The target is a DUF1569 domain-containing protein from an Ignavibacteriota bacterium, possibly a single domain of it: MFEFIEDSLLEKLSIDTKPVWGTMTAQHMIEHLVQTLKASNGNSPINDCMNPPEKFPILKKILLSNRPLPKGFVNTIVGEGLKPLQFENLDSAKNELKKEVNFFFNYFNQHPSEKPNNPTFGPLNYEEWIVFHKKHFTHHYTQFGLIPAL

The starting design is a helical minibinder of 92 residues: SLKEAIDEFLEKLDVNLDKQLEIADKGDYKKAIEGFIALVKAVLPKDEKISKIVENVFKNNKKGRKLAEKSTDHRKMADFYIDLYEKLEALQ

This is the structural model for those sequences.
């Protein structure tokens, strides 16, 4: 059920895994993915967007291109920073990540026409959110050496 | 083809942009924007249409459109990239 990236890669992430860039710990990265999933699956909707609606058409083209998200869009535009950890340990954070991914698919099964707001790209439909989550997971997994950078 | 030249240019920009955004995120805005401009020039293809678009993007930034946005270095560079991407996509 982990359509955004292989479950086996998540199992390789340990508390000792260091990022190739940035200041996140492994648990900060997982909790960041959890919060982004909560924005998309009805659990913690976000009402604000960093970009004005006039830019949404071009931002969606950038999102839907065959290229990775620029790192600056993830680190600076999406809202980066080290928020206090909410989970007891990395394993509990990983378990919550799996639950929130399942909640994402259940949410859109029940609400197929909803467009939850993305804080960078504006309101996204189901297919656009899938593209975002795939690229966002790929970005952070690359950041932690779970996927080759090339 | 023009599409291939645009795709190659954007790919080179994406690969190299991360370094400049990291510098801007640490507060050295002037170094970051100078590095971004140098990067654009270094990977610019010889295509005349692409070159004209790049000149227009730089011209718009010099005329002070970005003065209202200079309070956040990383947003200024993201706006350059979005503007450049938008204009290159319009060529296709």
């Amino acid at each position: 059920m982990f359509e955004f990236i292989e479950d086996s890669l998540l199992e390789k992430l340990s508390i000792d895994t260091k990022p190739v860039w940035g200041t996140m710990t492994a648990q900060h990265m997982i909790e960041h993915l959890v919060q982004t999933l909560k924005a998309s699956n009805g659990n913690s909707p976000i009402n604000d967007c960093m970009n004005p609606p006039e830019k949404f058409p071009i931002l969606k083209k950038i999102l839907l291109s065959n290229r990775p998200l620029p790192k600056g869009f993830v680190n600076t535009i999406v809202g980066e920073g080290l928020k206090p950890l909410q989970f007891e340990n990395l394993d509990s954070a990983k378990n919550e990540l799996k639950k929130e991914v399942n909640f994402f698919f259940n949410y859109f099964n029940q609400h197929p026409s909803e467009k939850p707001n993305n804080p960078t790209f504006g309101p996204l439909n189901y297919e656009e959110w899938i593209v975002f989550h795939k690229k966002h997971f790929t970005h952070h997994y690359t950041q932690f050496g779970l996927i080759p950078a090339l | 083809s023009l599409k291939e030249a645009i795709d190659e240019f954007l790919e080179k920009l994406d690969v190299n942009l991360d370094k400049q955004l990291e510098i801007a995120d640490k507060g050295d805005y002037k170094k970051a924007i100078e590095g971004f401009i140098a990067l654009v020039k270094a990977v610019l293809p010889k295509d005349e249409k692409i070159s004209k678009i790049v000149e227009n993007v730089f011209k718009n930034n010099k005329k002070g459109r970005k003065l209202a946005e200079k309070s956040t270095d990383h947003r200024k560079m993201a706006d350059f990239y979005i503007d450049l991407y938008e204009k290159l996509e319009a060529l296709q």

The site on the target combines a helical stretch (Lys55, Ile58, Leu59, Lys61, Ile62), a loop (Ser65, Arg67, Pro68, Pro70), a further helical turn (Lys71, Gly72, Phe73) and the loop residues Met50 and Asn51. The binder faces it with helices 1 and 4. Every structure and binding outcome described here is a computed prediction, and none comes from an assay. Each design is made from the best so far, the incumbent, and compared with it. Substituted residues always belong to the binder.

How does p.Ile82Ser, in helix 4, compare with the starting design?

Result: It is a poorer predicted binder. Ile82 packs against the target's Leu59 and Phe73, whereas the serine design cannot be placed reliably. A small polar side chain probably leaves that hydrophobic patch uncovered.

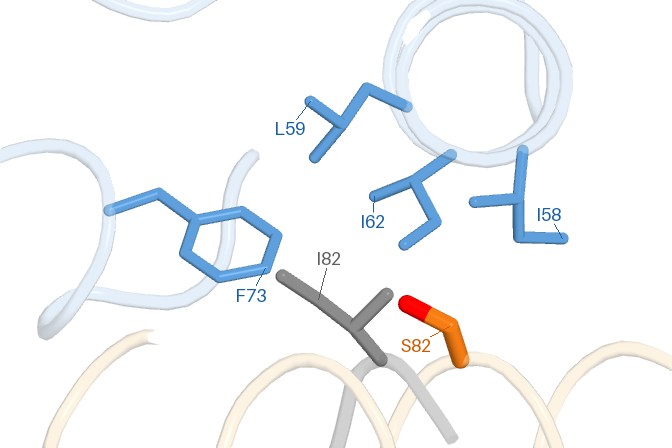
The p.Ile82Ser site with target Ile58, Leu59, Ile62 and Phe73, showing the old side chain in gray, the new in orange and target residues in blue. The close-ups each come from a single predicted structure, whose polar contacts are dashed; only those that persist from model to model count as bonds in the text.

What does p.Leu10Asp do in helix 1?

Result: This design is a much poorer predicted binder. Leu10 lies against the target's Arg67, and with aspartate the model finds no convincing pose. An acid might seem a natural partner for arginine, but this short one may lack the hydrocarbon length that the position needs.

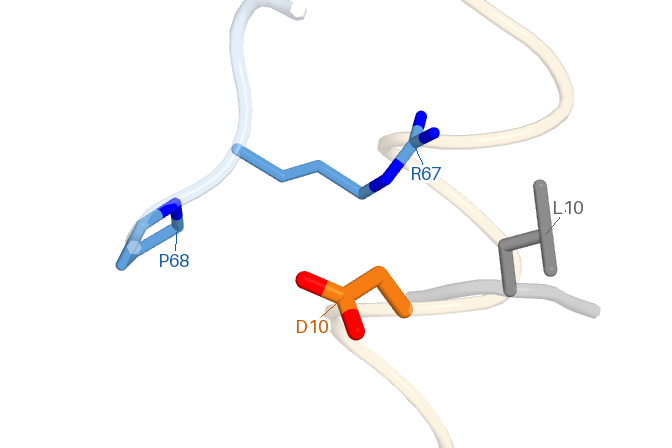
The p.Leu10Asp design laid onto the incumbent's pose, beside target Arg67 and Pro68.

How does p.Ile82Ala fare?

Result: A much poorer predicted binder emerges, again without a reliable pose. Alanine is nonpolar and favors helices, so the fault it shares with serine is probably size: neither can fill the space against the target's Leu59 and Phe73. The contacts do not explain why alanine loses more.

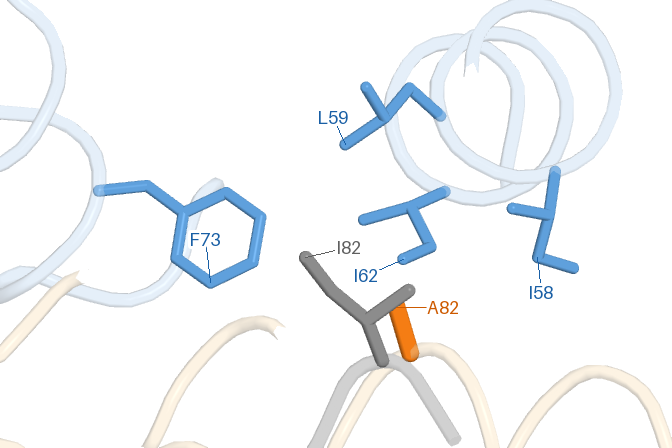
The p.Ile82Ala design on the incumbent's pose, with target Ile58, Leu59, Ile62 and Phe73.

What follows from p.Tyr81Trp, in helix 4?

Result: The design is a poorer predicted binder. Tyr81 touches the target's Pro70 and Phe73, while tryptophan keeps only Phe73. Binder Leu17 gains contact with target Lys71, and binder His74 with target Gly79, but these do not compensate. The larger double ring may fit this spot less well.

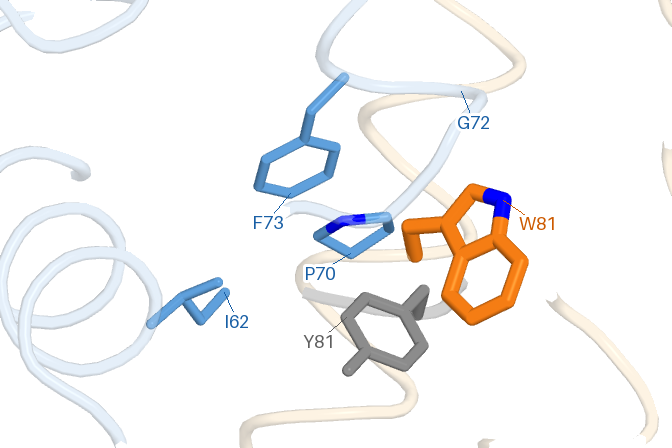
The p.Tyr81Trp site with target Ile62, Pro70, Gly72 and Phe73.

What is the effect of p.Asp7Glu/p.Asn61Phe/p.Ala78Leu/p.Glu89Asp?

Result: This is a better predicted binder and becomes the incumbent. In helix 4, Ala78 only grazes the target's Phe73, whereas leucine packs on both Gly72 and Phe73. Glu89 hardly reaches the target's Ile58, whereas aspartate packs on Ile58 and Lys61 and forms a salt bridge with that lysine. Position 7 in helix 1 keeps its salt bridge to target Arg67, and binder position 61, in helix 3, has no lasting target contact before or after.

The pose shifts, costing binder Asp18 its salt bridge to target Lys71 and binder His74 its contact with target Thr76. Fuller hydrophobic packing and a new charge pair plausibly explain the gain, though no single substitution can be credited.

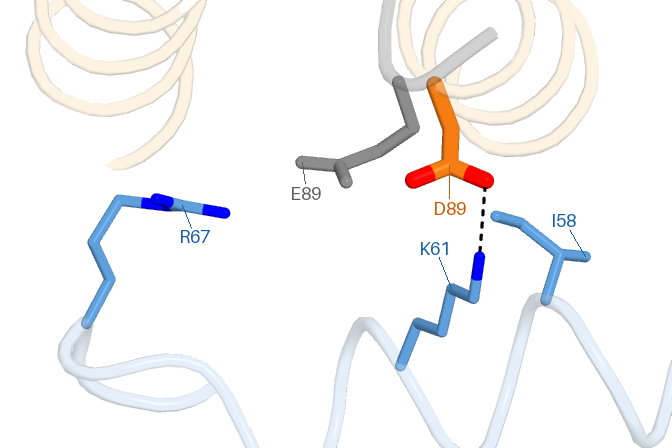
The p.Glu89Asp site with target Ile58, Lys61 and Arg67.

How does the new incumbent respond to p.Leu78Met/p.Glu86Leu/p.Asp89Tyr, all in helix 4?

Result: It becomes a poorer predicted binder. Met78 touches the target's Thr76 instead of Gly72 and Phe73. Leu86 packs on target Lys55, Ile58 and Leu59, and Tyr89 on Ile58 and Ile62, but the salt bridges that the two acids made to Lys55 and Lys61 are gone.

The pose moves, and binder Asp18, Leu21 and His74 pick up contacts. Meanwhile, binder Asp14 loses its salt bridge to target Arg67, and binder Asp18 and Arg75 lose hydrogen bonds to the target's Lys71 backbone and Asn51, respectively. The added packing seems not to repay the lost polar links.

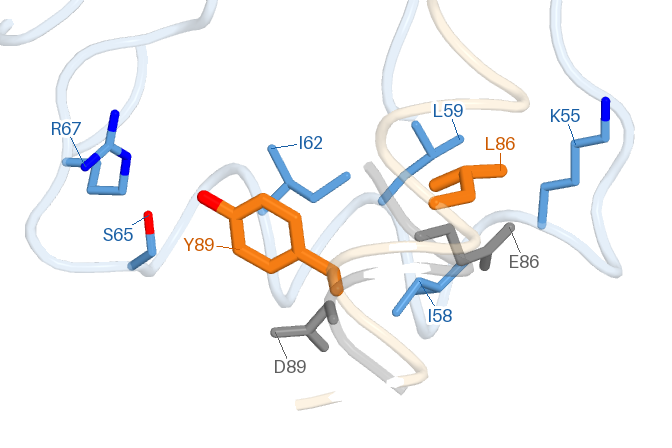
The p.Glu86Leu/p.Asp89Tyr sites, with the old binder laid onto the new pose, near target Lys55, Ile58, Leu59 and Ile62.

What happens with p.Leu21Phe/p.Glu86Lys/p.Asp89Pro?

Result: The combination is a much poorer predicted binder, with no trustworthy placement. Lysine at 86 puts a positive charge where glutamate paired with the target's Lys55. Proline at 89 removes the partner of target Lys61 and may distort helix 4. Leu21, in helix 1, only brushes target Gly72 in the incumbent, so the other two substitutions are the likelier causes.

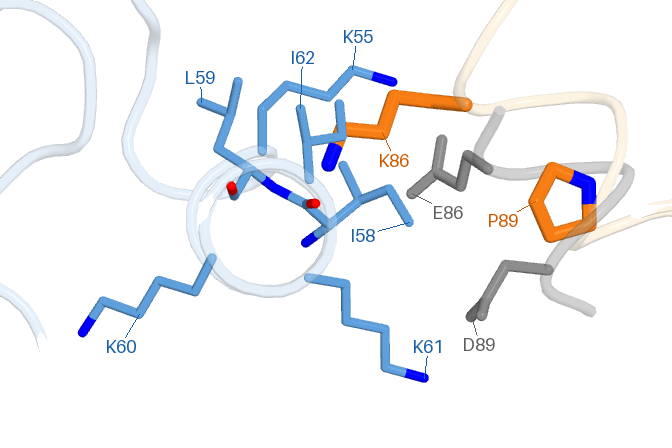
The p.Glu86Lys/p.Asp89Pro sites laid onto the incumbent's pose, with target Lys55, Ile58 and Lys61.

Where does p.Asp14Val/p.Tyr81His/p.Glu86Val/p.Asp89Asn stand?

Result: It is a much poorer predicted binder, and its pose is uncertain. Neutral residues replace the acids that pair with the target's Arg67, Lys55 and Lys61, while histidine offers a smaller, more polar ring to target Phe73. Losing charge pairs on both helices is a plausible cause, but the effects cannot be separated.

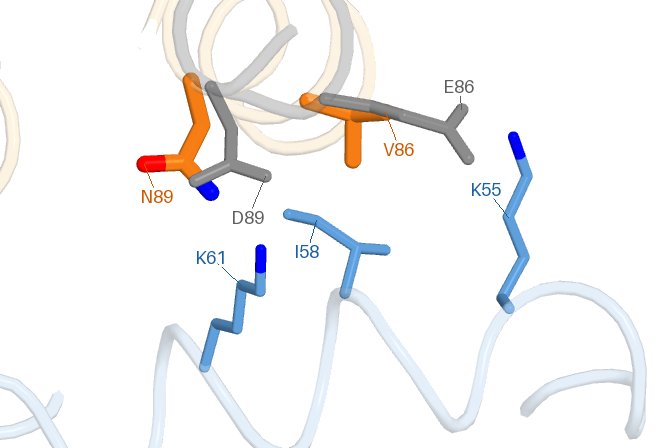
The p.Glu86Val/p.Asp89Asn sites on the incumbent's pose, beside target Lys55, Ile58 and Lys61.

What comes of p.Lys3Glu/p.Ala5Lys/p.Ile53Val?

Result: A better predicted binder results, and it takes over as incumbent. Positions 3 and 5 in helix 1 and position 53 in helix 3 make no persistent contact with the target in either design. Binder Asp14 gains packing on target Pro70. The contacts hardly explain the improvement, which may come indirectly through the binder's fold or charge distribution.

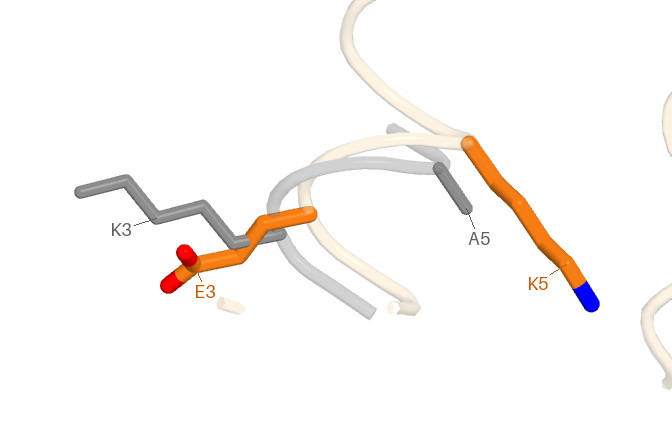
The p.Lys3Glu/p.Ala5Lys sites, with no target residue near enough to draw.

How does p.Leu78Phe compare?

Result: It is a much poorer predicted binder. Phenylalanine keeps leucine's contacts with the target's Gly72 and Phe73 and adds Thr76, but binder Ile82 loses its packing on target Lys55. The rigid ring may prevent helix 4 from settling as before, although so modest a change in contacts does not fully explain so large a loss.

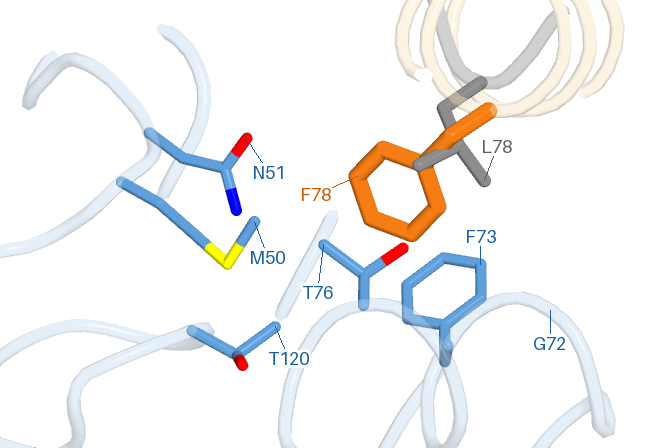
The p.Leu78Phe site with target Met50, Asn51, Gly72, Phe73 and Thr76.

What does p.Tyr85Trp do in helix 4?

Result: It gives a poorer predicted binder. Tyr85 packs on the target's Ile58, Ile62 and Arg67 and hydrogen-bonds to that arginine. Tryptophan extends the packing to target Lys61 and Ser65 but loses the hydrogen bond. Binder Tyr81 gains contact with target Pro70, while binder Glu11, Asp14 and Ile82 lose packing on target Arg67, Pro70 and Lys55, respectively. Tyrosine's size and hydroxyl seem to matter more than extra surface.

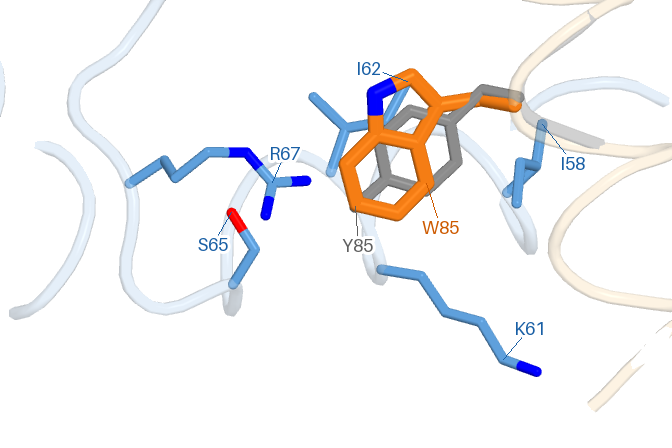
The p.Tyr85Trp site with target Ile58, Lys61, Ile62, Ser65 and Arg67.

How does p.Leu17Val/p.Leu21Arg/p.Tyr81Asp/p.Glu86Ser fare?

Result: This design is a much poorer predicted binder and cannot be positioned with confidence. In the incumbent, Leu17, Leu21 and Tyr81 rest on the target's Pro70, Gly72 and Phe73, respectively, and Glu86 pairs with its Lys55. Shortening the first, charging the next two and neutralizing the last probably undermines packing and charge pairing together.

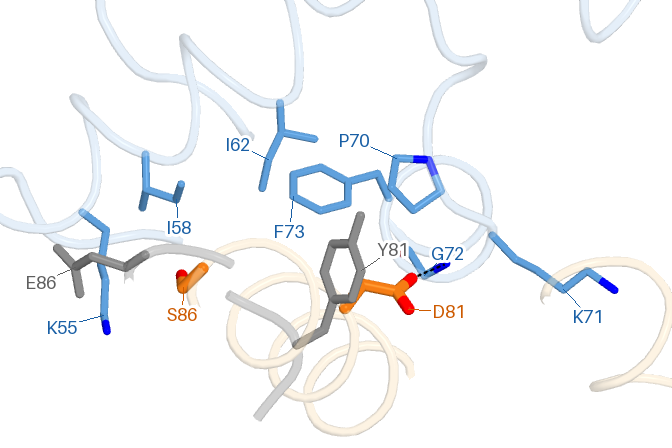
The p.Tyr81Asp/p.Glu86Ser sites with target Lys55, Ile58, Pro70 and Phe73.

What is the effect of p.Leu10Arg?

Result: It is about as good a predicted binder as the incumbent, which stays. Leucine's packing on the target's Arg67 gives way to two positive charges close together, and binder Tyr85 also loses its packing on Arg67. The contacts do not explain this tolerance. Since aspartate fares far worse here, a side chain with a longer hydrocarbon portion may matter more than complementary charge.

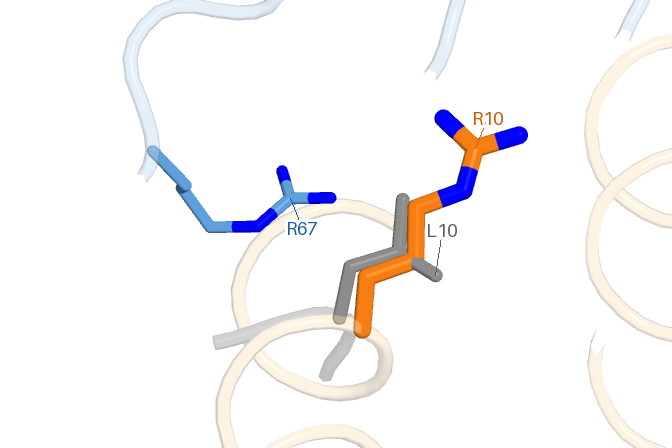
The p.Leu10Arg site beside target Arg67.

What happens with p.Asp18Tyr, in helix 1?

Result: The outcome is a poorer predicted binder. Asp18 packs on the target's Lys71 and hydrogen-bonds to its backbone. Tyrosine keeps the packing and reaches target Trp21, but the hydrogen bond disappears. Binder Glu7, His74 and Tyr81 gain contacts, while Ile82 loses target Lys55. A short hydrogen-bond acceptor appears to suit this position better than a large ring.

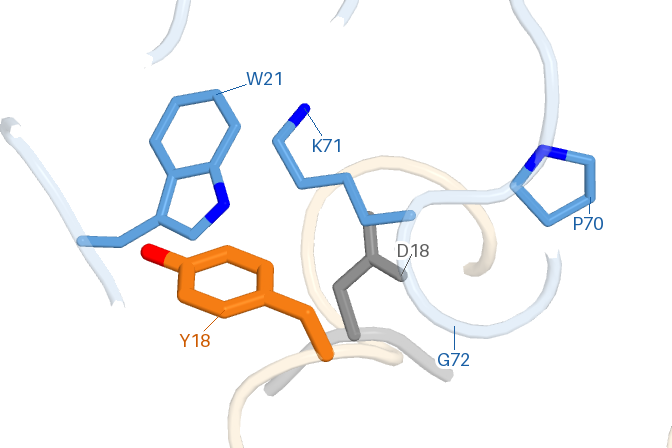
The p.Asp18Tyr site with target Trp21, Pro70, Lys71 and Gly72.

What follows from p.Phe58Glu, in helix 3?

Result: The design is a better predicted binder and replaces the incumbent. Neither side chain at binder position 58 contacts the target consistently, so the contacts offer no explanation. Added negative charge might suit a site rich in lysine and arginine, or the binder's own helices might settle differently.

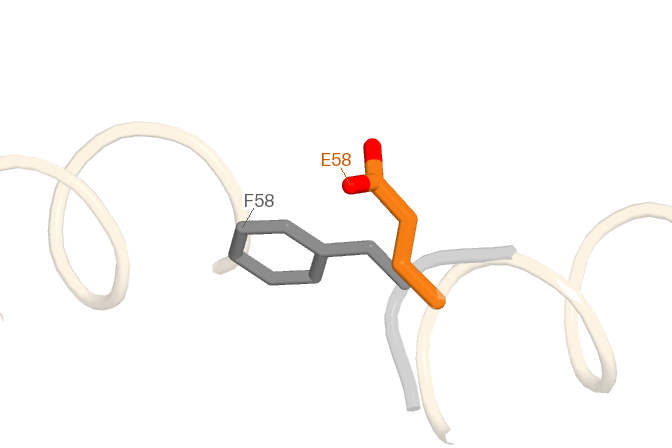
The p.Phe58Glu site, with no target residue close enough to show.

How does p.Leu17Glu, in helix 1, compare?

Result: It is a much poorer predicted binder. Leucine packs on the target's Pro70. Glutamate instead packs on target Lys71 and hydrogen-bonds to the backbone of Lys71 and Gly72, and the pose shifts. Binder Asp18 trades its packing and backbone hydrogen bond for a salt bridge to Lys71, and binder Asp14 loses its salt bridge to target Arg67. Despite new packing by binder Glu7 and Leu21, the glutamate seems to draw helix 1 into a less favorable position.

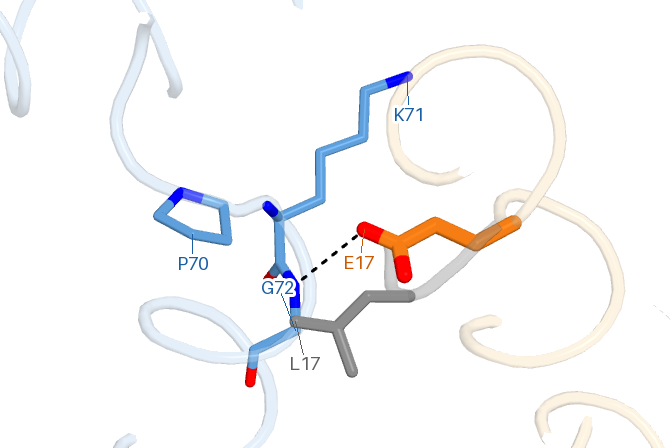
The p.Leu17Glu site, with the old binder laid onto the new pose, near target Pro70, Lys71 and Gly72.

Where does p.Tyr29Ile/p.Tyr85Phe/p.Asp89Phe stand?

Result: Together these make a much poorer predicted binder. Phe85 still packs on the target's Ile58 and Ile62 but loses both the hydrogen bond and the packing with Arg67. Phe89 keeps target Ile58 and loses Lys61. Position 29, in helix 2, stays out of regular contact with the target. Binder Leu21 gains target Gly72, but binder Leu17, Glu22 and Ile82 lose their links to target Pro70, Lys71 and Lys55, respectively. The missing hydroxyl and carboxylate are plausible causes, though neither is tested alone.

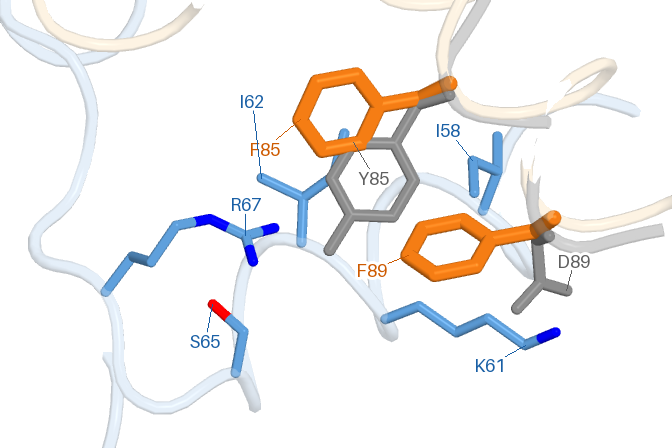
The p.Tyr85Phe/p.Asp89Phe sites with target Ile58, Lys61, Ile62 and Arg67.

What comes of p.Leu17Lys/p.Glu22Asp/p.Leu78Val/p.Asp89Asn?

Result: The design is a much poorer predicted binder, lacking a dependable pose. Lysine brings charge to the position that packs on the target's Pro70. The shorter Asp22 may fall short of target Lys71, and Val78 of target Gly72 and Phe73, while Asn89 cannot form a salt bridge with target Lys61. Any of these could contribute.

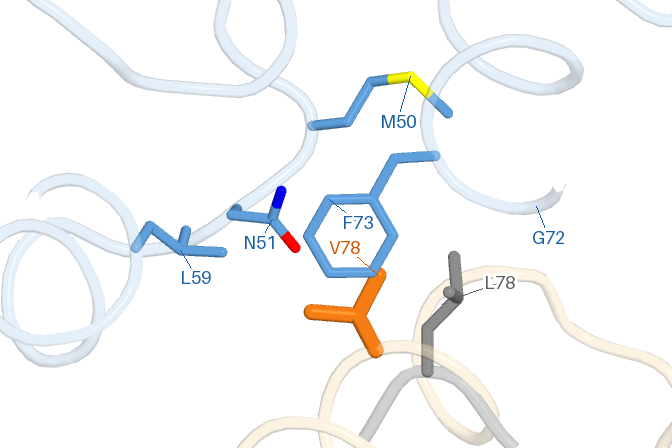
The p.Leu78Val site with target Met50, Asn51, Leu59, Gly72 and Phe73.

The best design overall is the one made by p.Phe58Glu, which also carries p.Asp7Glu/p.Asn61Phe/p.Ala78Leu/p.Glu89Asp and p.Lys3Glu/p.Ala5Lys/p.Ile53Val. It is a much better predicted binder than the starting design, with a confidently modelled interface. Its sequence is: SLEEKIEEFLEKLDVNLDKQLEIADKGDYKKAIEGFIALVKAVLPKDEKISKVVENVEKNFKKGRKLAEKSTDHRKMLDFYIDLYEKLDALQ

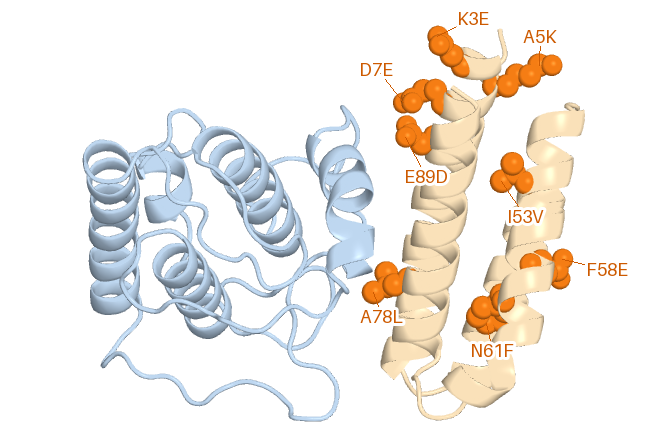
The whole final complex, with the target in pale blue, the binder in pale orange and side chains that differ from the start as orange spheres.

For this target, the predictions favor a close-fitting hydrophobic center bordered by acids. On binder helix 4, they favor leucine at 78 and tyrosine at 81 against the target's Phe73, and isoleucine at 82 against its Leu59 and Phe73. Tyrosine at 85 covers target Ile58 and Ile62 while hydrogen-bonding to Arg67. On helix 1, they favor leucine at 17 against target Pro70, a short hydrogen-bond acceptor at 18 for the Lys71 backbone, and leucine at 10, where arginine is also tolerated.

Around this center, binder Glu7 and Asp14 pair with target Arg67, Glu22 with Lys71, Asp83 and Glu86 with Lys55, and Asp89 with Lys61, while binder Arg75 hydrogen-bonds to target Asn51 and the Met50 backbone. Support for these pairs comes from the modelled contacts and from combined substitutions, so their individual worth is uncertain. The predictions argue against small side chains at 82, larger rings at 78, 81 or 85, a ring at 18, aspartate at 10, glutamate at 17, and removing several bordering acids together. They also favor some changes away from the interface, such as glutamate at binder position 58, for reasons the contacts leave open.